A nanobody against a DUF3572 protein, replacement by replacement

The starting design is a 124-residue nanobody that sits against a largely helical surface of its target, the DUF3572 domain-containing protein from Hyphomicrobiales, with all three binding loops in contact. The structures and binding effects described here are computed predictions, and none has been measured.

Target sequence: MQSFGNRRFPGKNDPSRERAETLAIEALGYIAGDAKALERFMSLSGLQPDNLRAAAAEPGFLAGVLDFLASDETLLLAFTANAGRNPGEVERARLALAPAGEAI

Starting nanobody sequence: EVQLLESGGGEVQPGGSLRLSCAASGFIDIFDMMSWYRQAPGKQREWVSTIFLNVITKYAESVKGRFTISRDNAKNTLYLQMSSLRAEDTAVYYCAKIGNGAKIFGPSTDNGYWGQGTLVTVKP

Folding the sequences together gives this model.
């Protein structure tokens, strides 16, 4: 894979974006299984049961899940241990889902 | 406790279509991940598709563009619309509610609620 001098832009069929979305879905499932974590996620994200479906349909929703996870080191480490993943995969997934125009 | 019952399997020619249904007997929370898996003769059960929050869908690479997962909350029913079927799609198809925190995107897991399966046969 050539990354020399170029950055790979995420696209609809980009494998790295697909893997990142899969990881974010797993993370959300993990968060949803922990009532305190879910409450914090909903509160910090401004989410309520009545707006959740609309929010989940928005392009940045899954990136927001990973941002939440990355902001809570204890939860991040617990999730990655449970999922058999390392924390570096979460950081790479955040980058793959980052909004357009992010520098560097 | 949730019980799941698949239907809609059968025999079809290559290139044909089938729609699988999975009726649930209990309430399924919006946070529950509903999935389809399949098991071909002599192979491990494999993940096919997942729907989450009724709007987030993912597909195994082998079925992407040919299969569509959906859910009707009013009927408490999960669907898999299959088109452009191929011989390699022949399998018993299972619907599942997989427990939160479980791995979803790999070989089957026993951590969850599973239907009995419905057979799809694509004749050569």
């Amino acid at each position: 894979m050539q990354s020399f001098g170029n950055r790979r832009f995420p696209g609809k069929n980009d494998p790295s974006r697909e893997r990142a979305e899969t990881l974010a879905i797993e993370a959300l499932g993990y968060i949803a299984g922990d009532a305190k974590a879910l409450e914090r996620f909903m509160s910090l994200s401004g989410l309520q049961p009545d707006n959740l479906r609309a929010a989940a349909a928005e392009p940045g929703f899954l990136a927001g899940v990973l941002d939440f996870l990355a902001s809570d080191e204890t939860l991040l480490l617990a999730f990655t241990a449970n999922a058999g993943r390392n924390p570096g995969e979460v950081e790479r997934a955040r980058l793959a889902l980052a909004p357009a125009g992010e520098a560097i | 406790e949730v019980q799941l019952l698949e239907s809609g399997g059968g025999e079809v020619q290559p290139g044909g279509s089938l729609r699988l249904s999975c009726a649930a007997s209990g309430f399924i929370d919006i946070f529950d991940m509903m999935s389809w898996y399949r098991q071909a003769p002599g192979k491990q059960r494999e993940w096919v598709s997942t729907i989450f929050l009724n709007v987030i869908t993912k597909y195994a690479e082998s079925v992407k563009g040919r299969f569509t997962i959906s859910r009707d909350n009013a009927k408490n029913t999960l669907y898999l619309q299959m088109s452009s079927l191929r011989a390699e799609d022949t399998a018993v198809y299972y619907c599942a509610k997989i427990g939160n925190g479980a791995k979803i995107f790999g070989p089957s897991t026993d951590n969850g609620y599973w239907g009995q399966g419905t057979l799809v046969t694509v004749k050569p």

We number each chain sequentially, without an antibody numbering scheme. In the binder's CDR1, I30 rests on target R53, F31 on target A32, L38 and L52, and M33 on target I25. CDR2 lays F52, L53, V55 and I56 across a hydrophobic patch formed by the target's I25, L28, L52, A56 and F61. Beside it, binder K58 forms salt bridges with target E18 and E21, and the framework's K64 also pairs with E18. In CDR3, N100 meets target A32 and G33, K103 meets target A83, and F105 covers target T22, I25 and E26. Every replacement is in the binder, and each round starts from the best design so far and is compared with it.

Round one makes F105S, which is predicted to improve binding. The phenylalanine ring lay across target T22, I25 and E26, while serine only grazes T22 and E26. Nearby, binder N100 gains target G29 and binder K103 gains target E26, so removing the ring may let CDR3 settle more comfortably. We carry S105 forward.

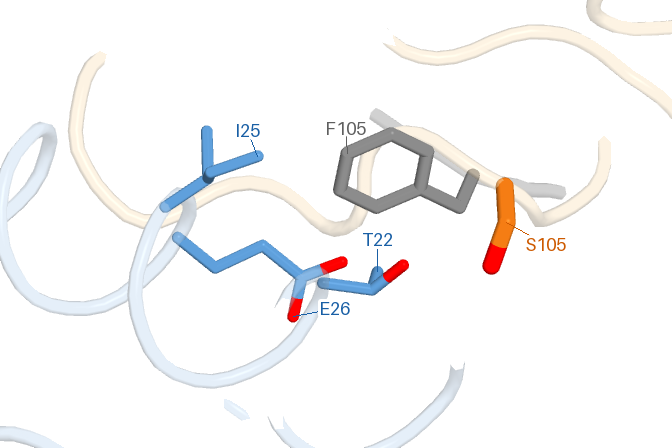
F105S is shown with the old side chain in gray, the new one in orange, and target T22, I25 and E26 in blue. Here and below, any dashes link polar atoms that lie close in one sampled model; some don't hold up in repeat predictions, and the text doesn't count them.

Round two, F31S, is predicted to be strongly damaging. Phenylalanine covered target A32, L38 and L52, and serine keeps only a faint touch on A32. The likely cost is leaving those nonpolar side chains uncovered with nothing to compensate. F31 stays.

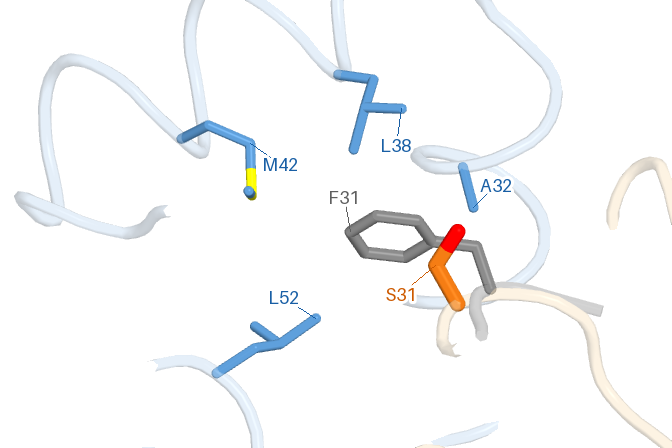
F31S is shown beside target A32, L38, M42 and L52.

Round three combines F31I, K58F and N100D, and scores far below the best design so far. The variant cannot be placed reliably on the target, so we can reason only from the old contacts. Binder F31 covered a nonpolar patch, K58 paired with target E18 and E21, and N100 lay against target G29 and G33. Phenylalanine cannot form lysine's salt bridges, but we cannot divide the blame among the three replacements.

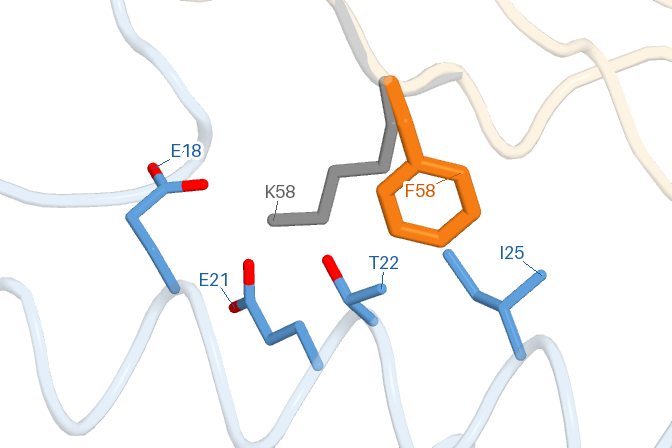
K58F is shown near target E18, E21, T22 and I25, with the variant laid onto the earlier design's pose.

In round four, I30V, F31V and G101L together are predicted to impair binding severely. Beforehand, binder I30 touched target L52, F31 covered its patch, and G101 made a backbone hydrogen bond to target N82. The new arrangement is too uncertain to read. The valines shorten CDR1's reach and leucine restricts a backbone that glycine left flexible, and either effect could matter.

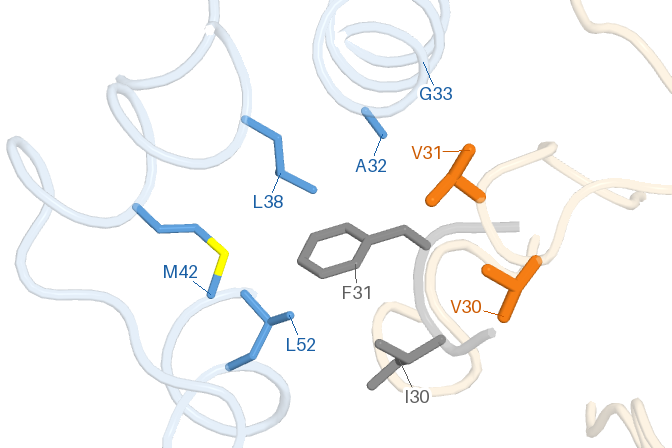
F31V and I30V are shown with target A32, G33, L38, M42 and L52.

Round five makes K58E alone, and it is predicted to destabilize the complex greatly. No dependable binding geometry emerges, but the chemistry is suggestive. Lysine paired with target E18 and E21, and glutamate would bring a negative charge to those same acids, presumably turning attraction into repulsion.

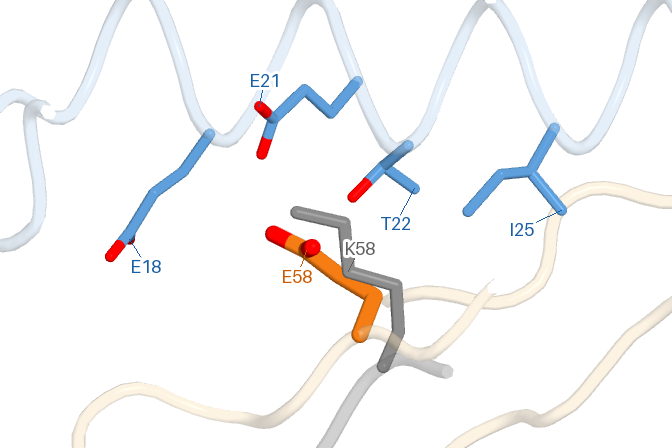
K58E is shown with target E18, E21, T22 and I25.

Round six, A102P, scores below the best design so far. Alanine just brushed target E26. Proline rests against target N82 and A83, while binder N100 loses target G29 and binder F52 loses target I25. Its rigid ring may shift the loop at the expense of other contacts. We still carry only F105S.

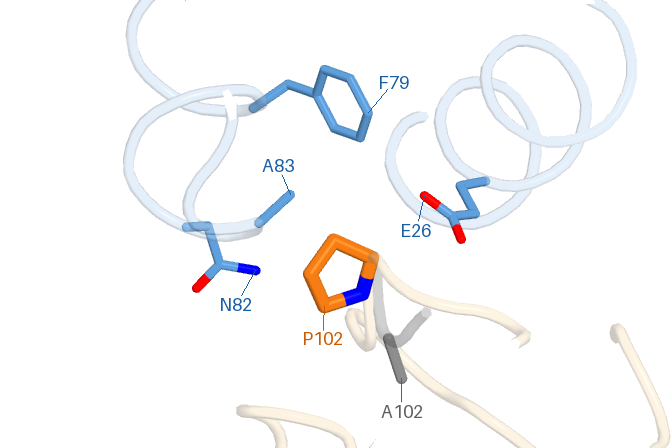
A102P is shown among target E26, F79, N82 and A83.

Round seven brings M33D, I56L and N100V, a set predicted to be highly damaging. Binder M33 lightly touched target I25, I56 nestled among target I25, A56 and F61, and N100 met target G29 and G33. The variant has no trustworthy placement. A charge beside the hydrophobic patch, altered branching within it and the loss of a polar group in CDR3 are all possible causes.

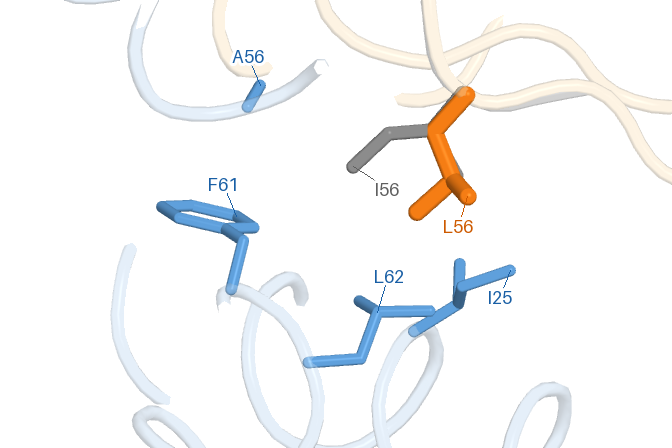
I56L is shown with target I25, A56, F61 and L62, with the variant superimposed on the earlier design's pose.

Round eight brings F31L, N54E and S105E, a set predicted to be advantageous. Leucine touches target A32, L38 and L52 more lightly than phenylalanine did. Binder N54 had no steady partner, whereas E54 lies against target R53 and forms a salt bridge with it. Binder E105 rests on target T22 and hydrogen-bonds to it, where serine only skimmed the surface. The new charge pair is an appealing explanation, though this round does not isolate it. All three replacements go forward.

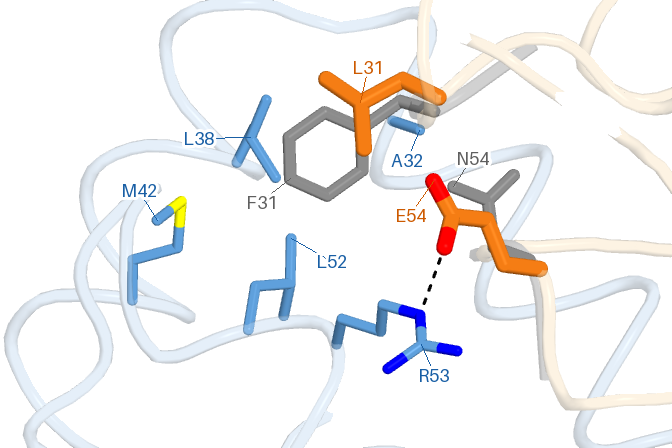
F31L and N54E are shown with target A32, L38, M42, L52 and R53.

Round nine restores the ring with L31F, which is predicted to be tolerated, with no clear gain or loss. Light touches on target A32, L38 and L52 become fuller packing again, yet either hydrophobic side chain seems to serve. This suggests that F31L contributed little to the previous gain. We keep L31.

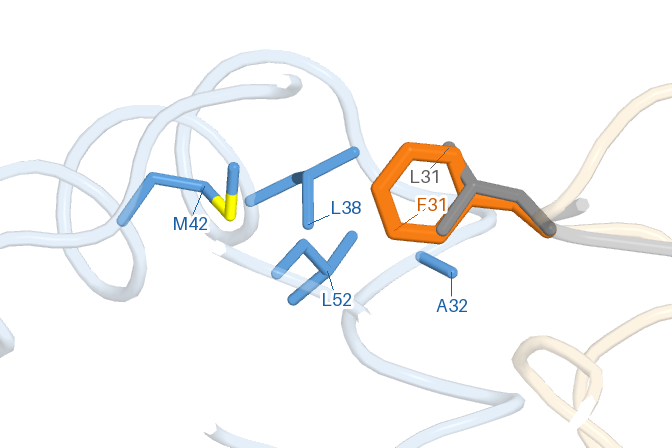
L31F is shown against target A32, L38, M42 and L52.

In round ten, K58I is predicted to impair binding sharply. Isoleucine preserves the packing against target T22 and I25, but gives up the salt bridges to target E18 and E21 and the hydrogen bonds to T22 and the backbone of E18. Taken with K58E, this points to lysine's positively charged tip as the part that matters.

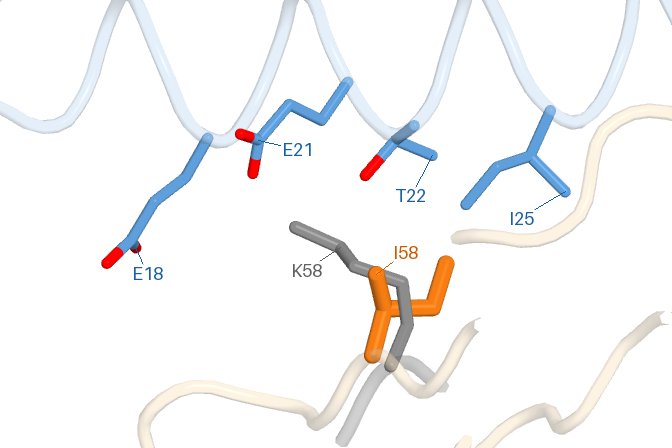
K58I is shown beside target E18, E21, T22 and I25.

Round eleven, M33I, is predicted to stabilize the complex. Methionine only grazed target I25 and G29, whereas isoleucine sits against I25. Binder L31 also gains target L28, and binder I56 gains target L62, although binder L53 slips off L28. A stiffer, branched side chain plausibly fits this hydrophobic surface better than flexible methionine. I33 joins the best design so far.

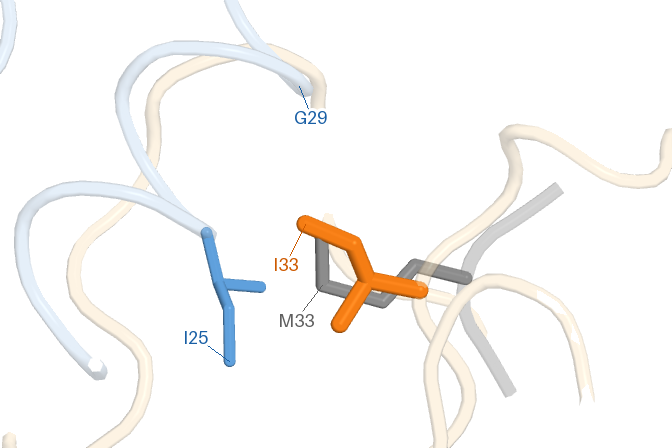
M33I is shown with target I25 and G29.

Round twelve, E105S, scores about level with that design. By now the glutamate only brushes target T22 and E26, and serine makes no lasting contact, so there seems to be little to lose. We keep E105. With both reversals making little difference, N54E becomes the likeliest source of round eight's gain, though only by elimination.

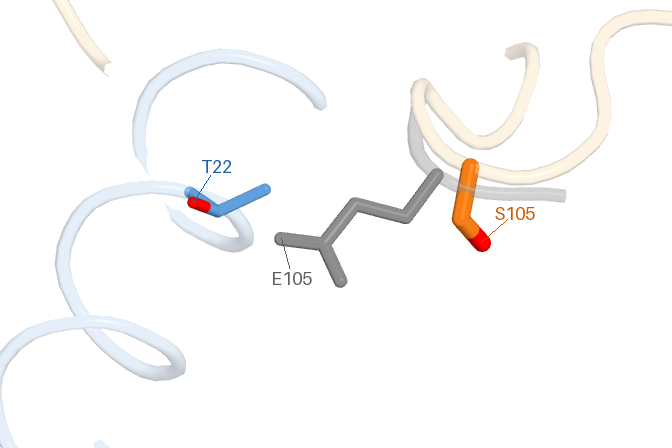
E105S is shown next to target T22.

Round thirteen makes I104A, and the prediction is a large loss of binding. Isoleucine lay across target T22, I25 and E26, with a backbone hydrogen bond to E26. With alanine, the nanobody finds no convincing position on the target. The larger side chain probably anchors CDR3 to this helix in a way that a methyl group cannot.

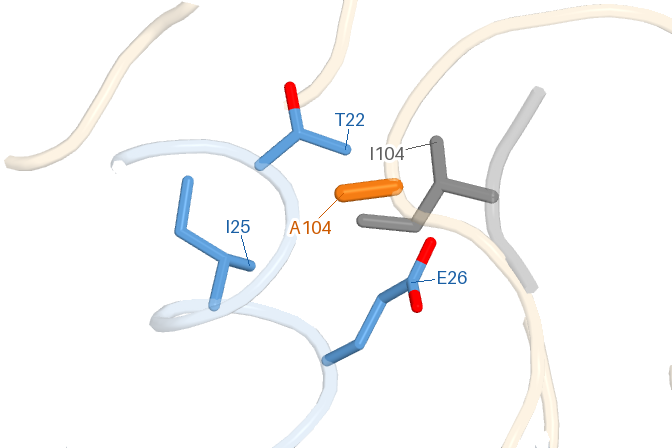
I104A is shown with target T22, I25 and E26.

Round fourteen, I104R, is predicted to be severely damaging too. We might imagine arginine pairing with target E26, but no reliable complex emerges to support that. Since both a small side chain and a long charged one fare badly, the site over target T22 and I25 appears to need compact hydrophobic bulk. I104 stays.

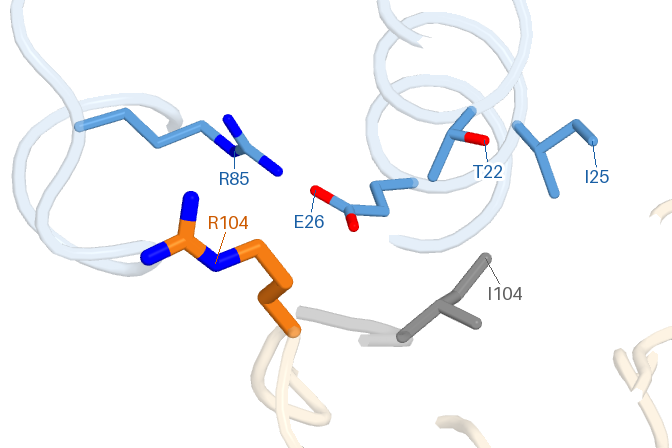
I104R is shown near target T22, I25, E26 and R85, with the variant placed in the earlier design's pose.

Round fifteen combines L31T, F52L and K103R, and predicted binding is essentially unchanged. Threonine keeps only faint contact with target A32 and L52, where leucine packed against both as well as L28 and L38. Leucine at binder position 52 retains the ring's contacts with target I25 and L28. Arginine, like lysine, lies along target E26 and R85, and it adds hydrogen bonds to the backbone of target A83 and G84, though its charge comes close to that of R85. Gains and losses may cancel. None of these replacements goes forward.

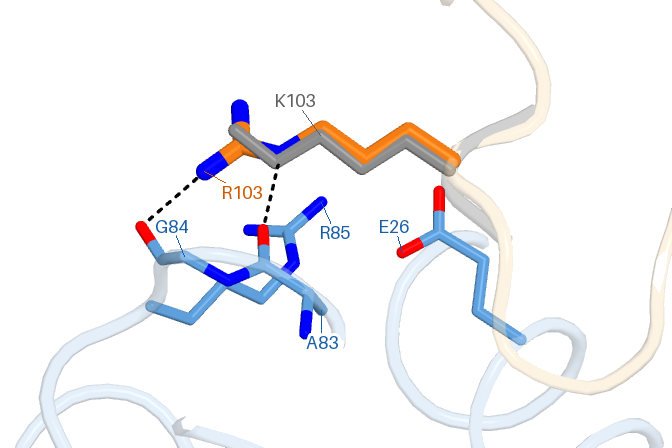
K103R is shown with target E26, A83, G84 and R85.

Round sixteen, L53W, scores far below the best design so far. Leucine touched target A56 and F61, and tryptophan keeps both while adding target L28, L47 and L52. However, binder L31 loses target L28 and L52, and binder I30 also loses that L52 contact. The large ring seems to crowd CDR1 off a surface the two loops share, so one residue's extra contacts come at its neighbors' expense.

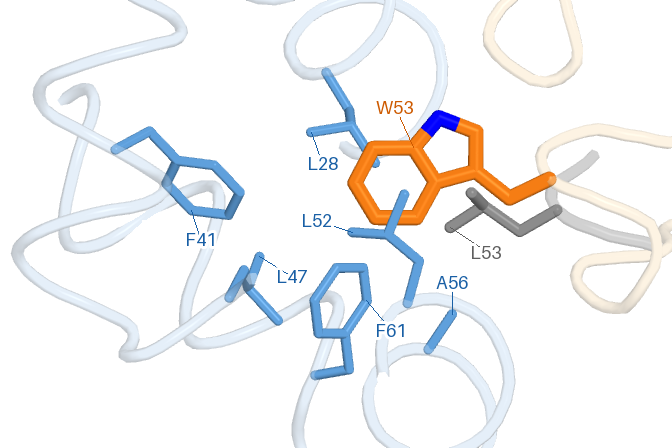
L53W is shown among target L28, F41, L47, L52, A56 and F61.

In round seventeen, I33H is predicted to destabilize the complex substantially. Histidine scarcely reaches target I25, where isoleucine sat snugly, and binder I30, L31 and I56 lose target L52, L28 and A56, respectively. A flat, polar ring appears to be a poor substitute for a branched hydrocarbon here. I33 stays.

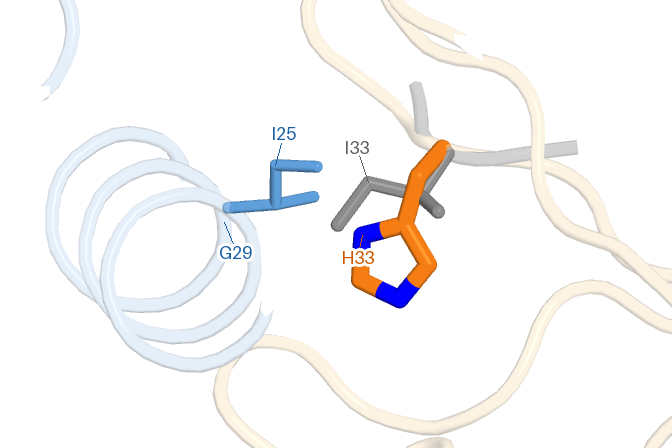
I33H is shown beside target I25 and G29.

The best design overall is the one from round eleven. It differs from the start by F31L, M33I, N54E and F105E, scores far above it, and has a confidently predicted interface.

Final nanobody sequence: EVQLLESGGGEVQPGGSLRLSCAASGFIDILDIMSWYRQAPGKQREWVSTIFLEVITKYAESVKGRFTISRDNAKNTLYLQMSSLRAEDTAVYYCAKIGNGAKIEGPSTDNGYWGQGTLVTVKP

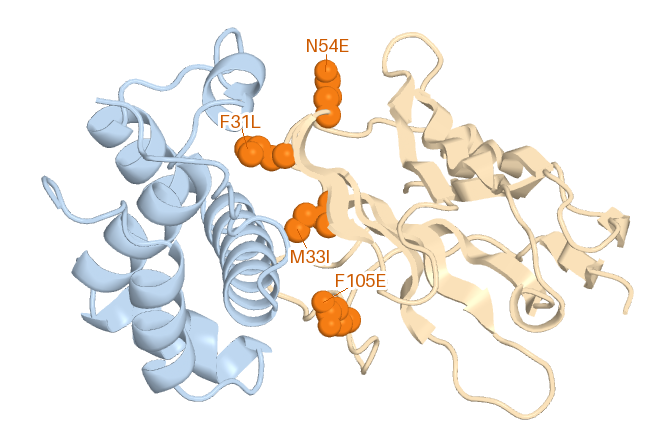
The whole final complex is shown with the target in pale blue, the binder in pale orange, and the side chains from F31L, M33I, N54E and F105E as orange spheres.

So what does this target want from a binder? The predictions favor a closely fitted hydrophobic center around target I25, with isoleucine at binder positions 33 and 104. Binder F52, L53, V55 and I56 continue that surface toward target L28, A56 and F61, with leucine much preferred to tryptophan at 53. At binder position 31, leucine and phenylalanine serve about equally, and threonine is tolerated in the company of two other replacements.

Around that center, the predictions favor complementary charges: lysine at binder position 58 facing target E18 and E21, with binder K64 alongside, and probably glutamate at 54 facing target R53. Binder position 105 does well with serine or glutamate in place of the aromatic ring. They argue against removing or reversing the charge at 58, shrinking or charging 104, and placing serine at 31, histidine at 33 or proline at 102. Added bulk is also best avoided where it would displace a neighboring loop.